The target was a peptidoglycan-binding protein from Alphaproteobacteria, possibly a single domain of it. Its site was a patch of helices and loops where many acidic side chains lay among aromatic, aliphatic and a few basic ones.

Target sequence: MDAFTRSYIETALWATTGDDGQPLDDKYGPHDIDAATLEAIAADCAAFQSANGADIDAGPCRAGRSSGPIAAGHDYFLTRNGHGAGFWDGDWPDGAAERLTAAAQAAGTWEPYVGDDGRIYGFPA

Starting antibody Fv: VH: EVQLVESGGGLVQPGGSLRLSCATSGYTLREMRIHWVRQAPGKGLEWVASINGRSDYTNYNQRFKGRFTISLDKSKRTAYLQMNSLRAEDTAVYYCASTFVGIFLYWGQGTLVTVSS VL: DIQMTQSPSSLSASVGDRVTITCRASQSFSDPYDNYVHWYQQKPGKAPKVLISYASNRQSGVPSRFSGSGSGTDFTLTISSLQPEDFATYYCQHTYDKPWTFGQGTKVEIK

Folding the sequences together gives this model.
Amino acid sequence: MDAFTRSYIETALWATTGDDGQPLDDKYGPHDIDAATLEAIAADCAAFQSANGADIDAGPCRAGRSSGPIAAGHDYFLTRNGHGAGFWDGDWPDGAAERLTAAAQAAGTWEPYVGDDGRIYGFPA
Amino acid sequence: EVQLVESGGGLVQPGGSLRLSCATSGYTLREMRIHWVRQAPGKGLEWVASINGRSDYTNYNQRFKGRFTISLDKSKRTAYLQMNSLRAEDTAVYYCASTFVGIFLYWGQGTLVTVSS
Amino acid sequence: DIQMTQSPSSLSASVGDRVTITCRASQSFSDPYDNYVHWYQQKPGKAPKVLISYASNRQSGVPSRFSGSGSGTDFTLTISSLQPEDFATYYCQHTYDKPWTFGQGTKVEIK
Repeated sequence: MDAFTRSYIETALWATTGDDGQPLDDKYGPHDIDAATLEAIAADCAAFQSANGADIDAGPCRAGRSSGPIAAGHDYFLTRNGHGAGFWDGDWPDGAAERLTAAAQAAGTWEPYVGDDGRIYGFPA
Repeated sequence: EVQLVESGGGLVQPGGSLRLSCATSGYTLREMRIHWVRQAPGKGLEWVASINGRSDYTNYNQRFKGRFTISLDKSKRTAYLQMNSLRAEDTAVYYCASTFVGIFLYWGQGTLVTVSS
Repeated sequence: DIQMTQSPSSLSASVGDRVTITCRASQSFSDPYDNYVHWYQQKPGKAPKVLISYASNRQSGVPSRFSGSGSGTDFTLTISSLQPEDFATYYCQHTYDKPWTFGQGTKVEIK
């Protein structure tokens, strides 16, 4: 699993609250994600990276942020789902921030949830 | 660069209380997950508690729940560990640490807490 | 809780030696996509620093003599040619399930 996709998954579990009002990463880890769902996540992350590779590899301009792929995976999840942070919040170079924001928003929302079997699934937009 | 600086350690008697501080810089709040990890003299690392800077949700090692409380003041970018009813076995260096992608990537220098009569 | 057991607890070796430290988890971490075991170095009086993430990924700035491998329950940190600055205690740690736990540590000393 590549660094972008790891970061995306960690952010998804960290940022999302379940029906019990707790962050998913309180009880769940990446290994709890349904296998077909994980394949879909990986394909989606690969497509975003393929389309935006130069901006991702150039990385954020703010000191103390993670490497480009790690920071981008984090911000991709947050941006596409309309959270209060993301590519647009000042950590990325002008131009790249705008392109990455637009690309993430165009990808549509994707929200993880816990299925009846205790595994993690997602609602595509 | 992310920096974490602990303070507030010292000598305290059994049954006493102490509040540790972890001043943070170089962070964005949305990436902030702050942990306390301790190390007794000559011993290994033991996770104490964490706080999610986005949701304020806290997690505790059950050994310390009820005696120790983690909190975060976002305006001061400072995390705290309130330790009550201290015992000799709580003597340790207390580290503030942050995680990125599940990894303790950044650590403070540690602050020593000594609990003795 | 998942226990992480390191072996050996301590070792003595000479500069230039190949050093191998093992870590065994009380439950399997096998996942078709990842391994949730990380390795830290701690020098006396200093905070730990991450060396290897996800069993085998060397962190930026970590010398190439450090490598990690393993899957399931058995994980290994290798130092291919021990250097004077490598005297430290090494910890494995898992992030498979909460609570996250560390191994008891392996102290590496020079002969």

All structures and effects on binding described here were computed, not measured. Numbering is sequential along each chain. Binder residues are marked VH or VL, and unmarked residues belong to the target.

In trial 1, scoring VH R33Y/Y106L suggested better binding to the target. VH Arg33 had formed a salt bridge with Asp25. The tyrosine hydrogen-bonded to that carboxylate and also lay against Trp14, plausibly a good match for neighbouring acidic and aromatic groups. VH position 106 made no steady contact before or after, but neither mutation was tested alone. Both were carried forward.

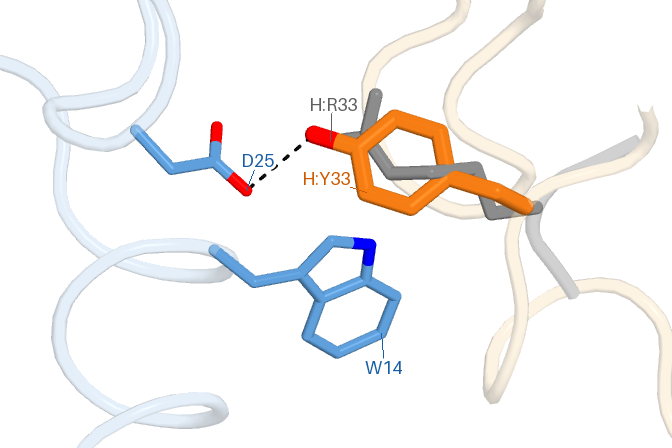
VH R33Y beside Trp14 and Asp25, with the old side chain gray, the new one orange and target residues blue. Here and below, any dashes link polar atoms that lie close in one sampled model; some don't hold up in repeat predictions, and the text doesn't count them.

Trial 2, VH G102T with VL Y36T, gave a weaker predicted binder than the best design so far. The backbone hydrogen bond from VH Gly102 to Glu10 gave way to simple packing, and VL position 36 left Pro30 for Arg6. The pose shifted, and VL Asp34 lost its salbridge to Arg6. Either threonine could have been responsible.

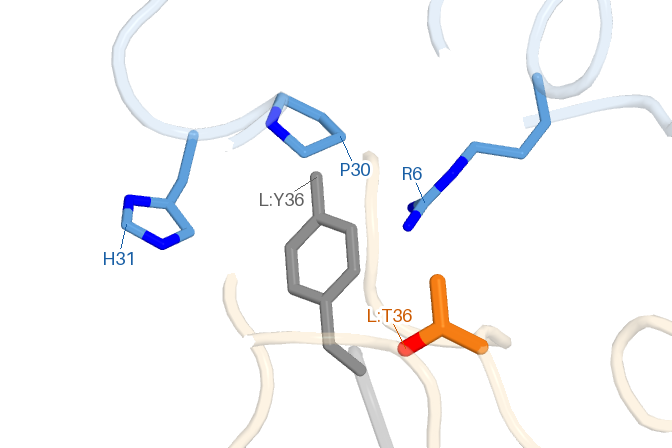
VL Y36T with Arg6, Pro30 and His31.

In trial 3's variant, VH Y33W with VL Y33T, binding was predicted to be weaker. The tryptophan kept a hydrogen bond to Asp25 but leaned on Pro23 instead of Trp14. VL Tyr33 had rested against Met1 and Leu38, with a backbone hydrogen bond to Met1, whereas the shorter threonine only grazed them.

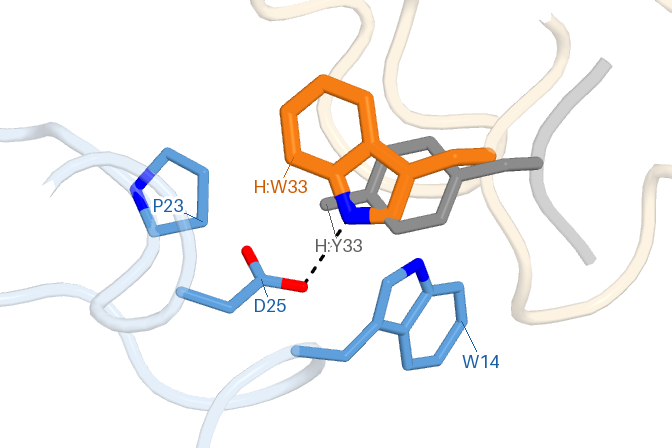
VH Y33W with Trp14, Pro23 and Asp25.

Scoring VH N52F with VL Y33G in trial 4 suggested far poorer binding. VH Asn52 had hydrogen-bonded to both the backbone and side chain of Trp14, which a phenyl ring cannot replicate, and glycine removed the ring that met Met1 and Leu38. The variant could not be placed reliably on the target, so these explanations remained tentative.

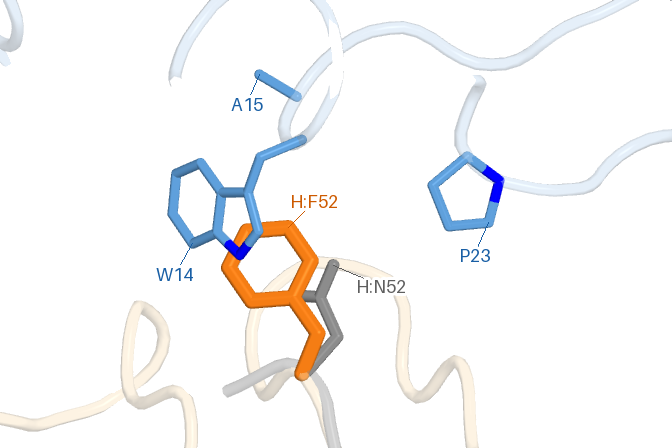
VH N52F laid onto the earlier design's pose, near Trp14, Ala15 and Pro23.

As a variant of the best design so far, VH R54W with VL Y96L was a weaker predicted binder in trial 5. The tryptophan added packing against Leu78 and Ala85 but lost the arginine's hydrogen bond to His83. The leucine still touched His31, without the tyrosine's hydrogen bonds. Extra nonpolar contact apparently did not repay the polar losses.

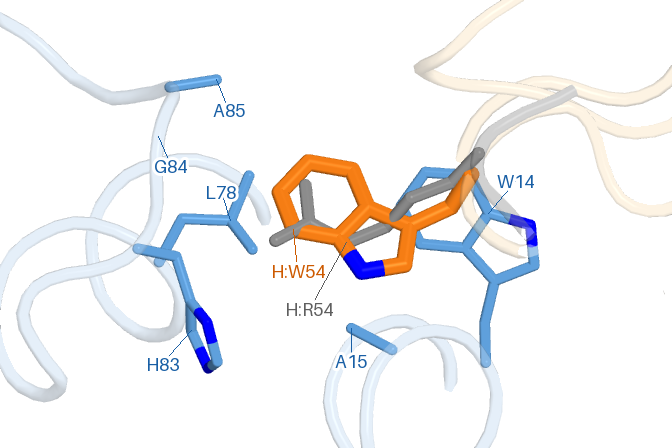
VH R54W with Trp14, Ala15, Leu78, His83 and Ala85.

In the VL Y36F/Y54W variant of trial 6, modelled binding was weaker. VL Phe36 stayed against Pro30, while VL Trp54 touched Arg6 and Glu10 but lacked the tyrosine's hydrogen bond to Glu10. Both mutations removed a hydroxyl, and leaving that carboxylate short of a donor may have been the cost.

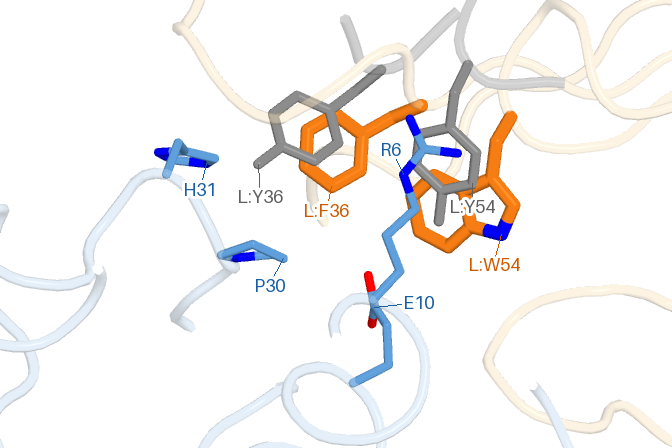
VL Y36F/Y54W with Arg6, Glu10, Pro30 and His31.

For trial 7, scoring VH V101Y pointed to poorer binding. The valine had nestled against Arg6, Ser7 and Glu10, and the tyrosine abandoned them for His74. The ring was probably too large for the space beside that helix.

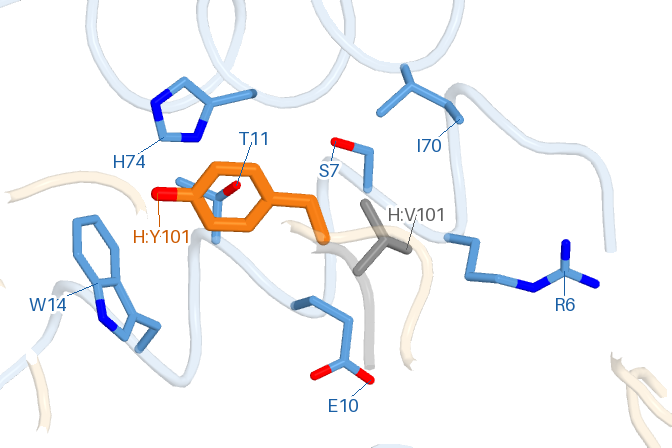
VH V101Y with Arg6, Ser7, Glu10 and His74.

Trial 8, VH Y33Q with VL Y96L, produced a far weaker predicted binder. The glutamine hardly reached Trp14 or Asp25, and VH Asn52 lost a hydrogen bond to Trp14. The leucine again gave up the hydrogen bonds to His31. The larger drop than in trial 5 hinted that VH Tyr33 mattered, without isolating its share.

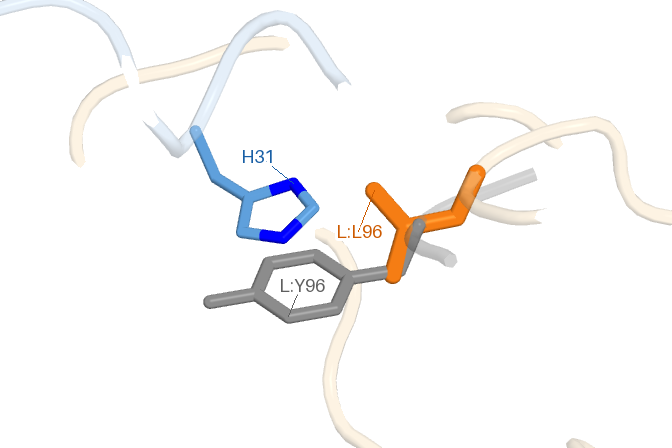
VL Y96L beside His31.

With VH M32V/F100H in trial 9, the association was computed to be weaker than in the best design so far. VH position 32 only brushed Trp14 either way, and VH position 100 lost a marginal touch on Arg65. These contacts explained little, although elsewhere VL Tyr96 and VL Lys98 lost hydrogen bonds to His31 and Asp25, respectively.

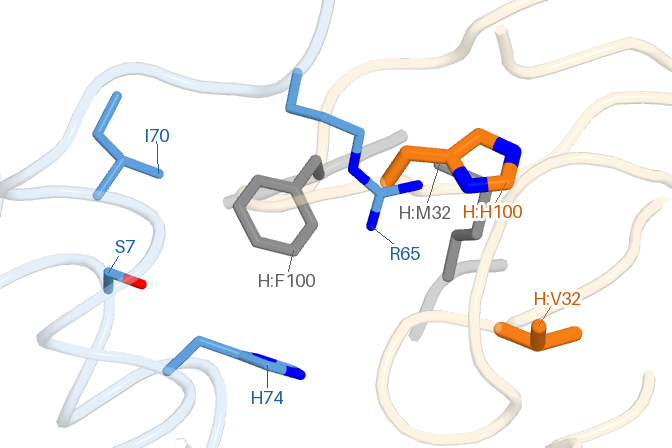
VH M32V/F100H with Ser7, Arg65, Ile70 and His74.

Scoring VH G102Y in trial 10 suggested better binding. The tyrosine preserved the glycine's backbone hydrogen bond to Glu10, packed against Glu10, Asp25 and Pro30, and hydrogen-bonded to Asp25. Unlike the threonine in trial 2, it seemed to fill available space and reach a polar partner without sacrificing the backbone bond. The mutation was kept, although VL Asp34 lost its salt bridge to Arg6.

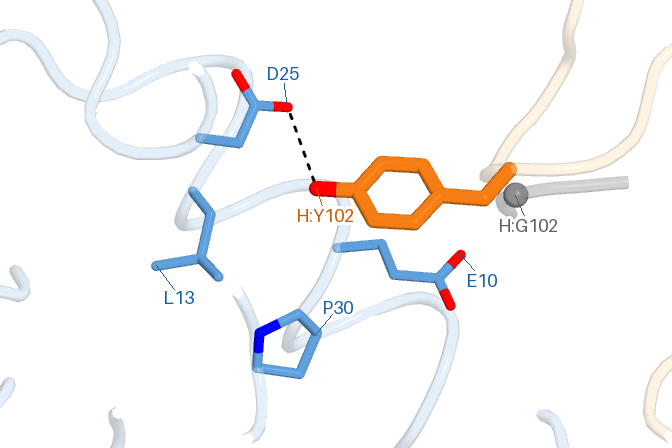
VH G102Y with Glu10, Leu13, Asp25 and Pro30.

In trial 11, VL Y33E/Q59R was predicted to be a weaker binder than the best design so far. VL Tyr33 had by then spanned Met1, Pro30, His31 and Leu38 and hydrogen-bonded to the Pro30 backbone. Glutamate retained only Met1, probably a poor substitute for a ring on this largely nonpolar patch. VL Arg59 merely skimmed Arg65 and Ser66, where the glutamine had made no lasting contact.

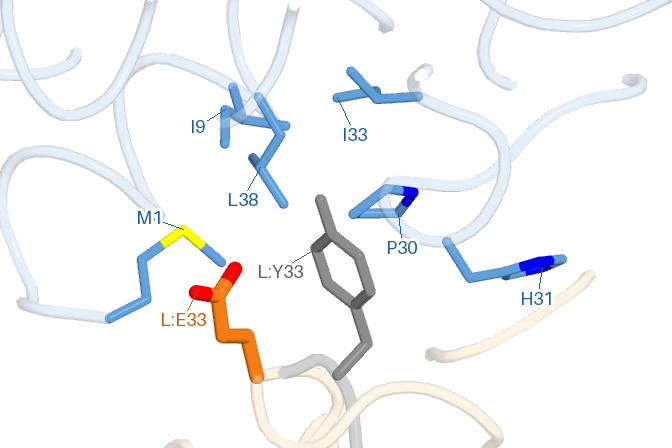
VL Y33E with Met1, Pro30, His31 and Leu38.

In the VL K98H variant of trial 12, predicted binding was about as strong as before. The lysine's packing and salt bridge with Asp25 were replaced by a hydrogen bond to that residue's backbone, suggesting that the salt bridge was not essential. The lysine was retained.

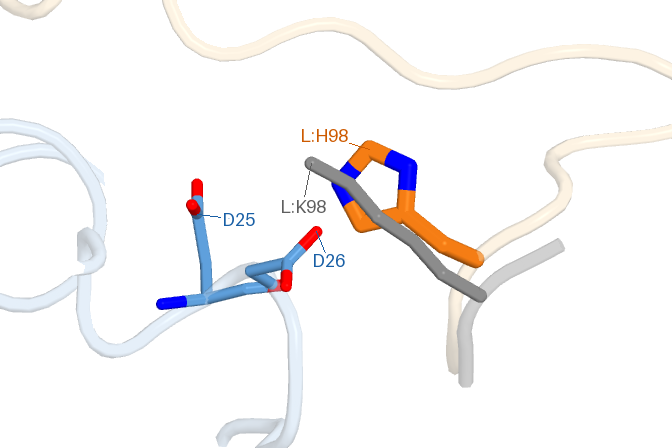
VL K98H with Asp25 and Asp26.

Scoring VH E31L/R54K in trial 13 indicated better binding. VH position 31 remained at the fringe of Trp14. The lysine kept the arginine's packing against Trp14, Ala15 and His83 and its hydrogen bond to the His83 side chain, but lost those to the target backbone. Elsewhere, VL Asp34 regained its salt bridge. The local contacts did not explain the gain, though removing a negative charge near an acidic surface may have helped. Both mutations were carried forward.

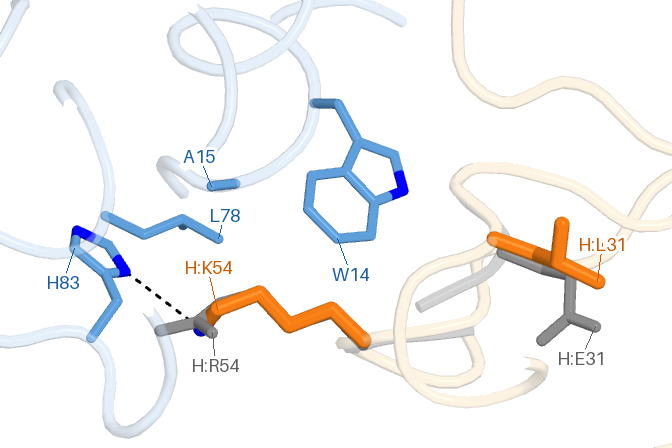
VH E31L/R54K with Trp14, Ala15, Leu78 and His83.

In trial 14, VH Y27N/R30H was modelled as a roughly equally effective binder. The asparagine lost the tyrosine's contact with Asp91, and the histidine exchanged salt bridges with Asp75, Asp89 and Asp91 for hydrogen bonds to His74 and Asp89. Those bridges may have contributed little net benefit, since pairing charges costs them some hydration. Neither mutation was kept.

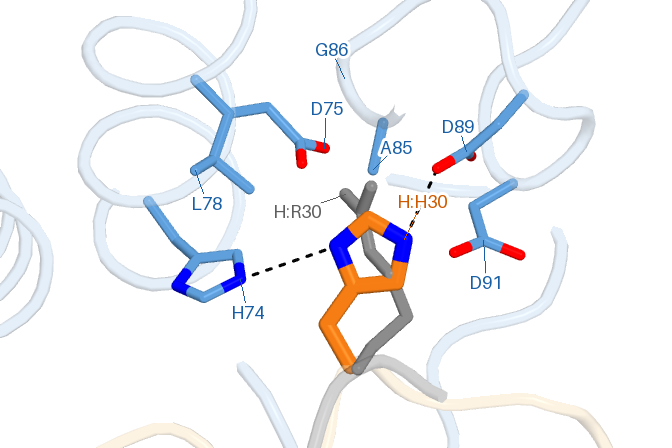
VH R30H with His74, Asp75, Asp89 and Asp91.

The best design overall came from trial 13 and carried VH E31L/R33Y/R54K/G102Y/Y106L, with VL unchanged. It was predicted to bind far better than the starting design, through a confidently modelled interface.

Final design: VH: EVQLVESGGGLVQPGGSLRLSCATSGYTLRLMYIHWVRQAPGKGLEWVASINGKSDYTNYNQRFKGRFTISLDKSKRTAYLQMNSLRAEDTAVYYCASTFVYIFLLWGQGTLVTVSS VL: DIQMTQSPSSLSASVGDRVTITCRASQSFSDPYDNYVHWYQQKPGKAPKVLISYASNRQSGVPSRFSGSGSGTDFTLTISSLQPEDFATYYCQHTYDKPWTFGQGTKVEIK

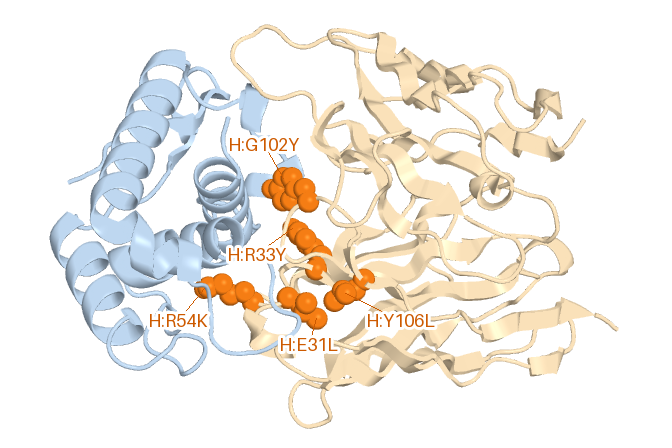
The final complex, with the target pale blue, the binder pale orange and side chains that differ from the start as orange spheres.

Against this target, the predictions favored side chains that both packed and hydrogen-bonded. The clearest case was VH Tyr102, between Glu10, Asp25 and Pro30. Paired mutations also supported VH Tyr33 and a small polar VH Asn52 around Trp14, VL Tyr54 at Glu10, and VL Tyr33 over Pro30, His31 and Leu38. At VH position 54, they favored a flexible donor to His83, with lysine there accompanying an uncharged VH position 31. The salt bridges from VH Arg30 and VL Lys98 appeared replaceable by hydrogen bonds. The predictions disfavored tyrosine in place of the compact VH Val101 and, with less certain attribution, bulky rings at VH positions 52 and 54 or mutations that stripped interface tyrosines of their rings or hydroxyls.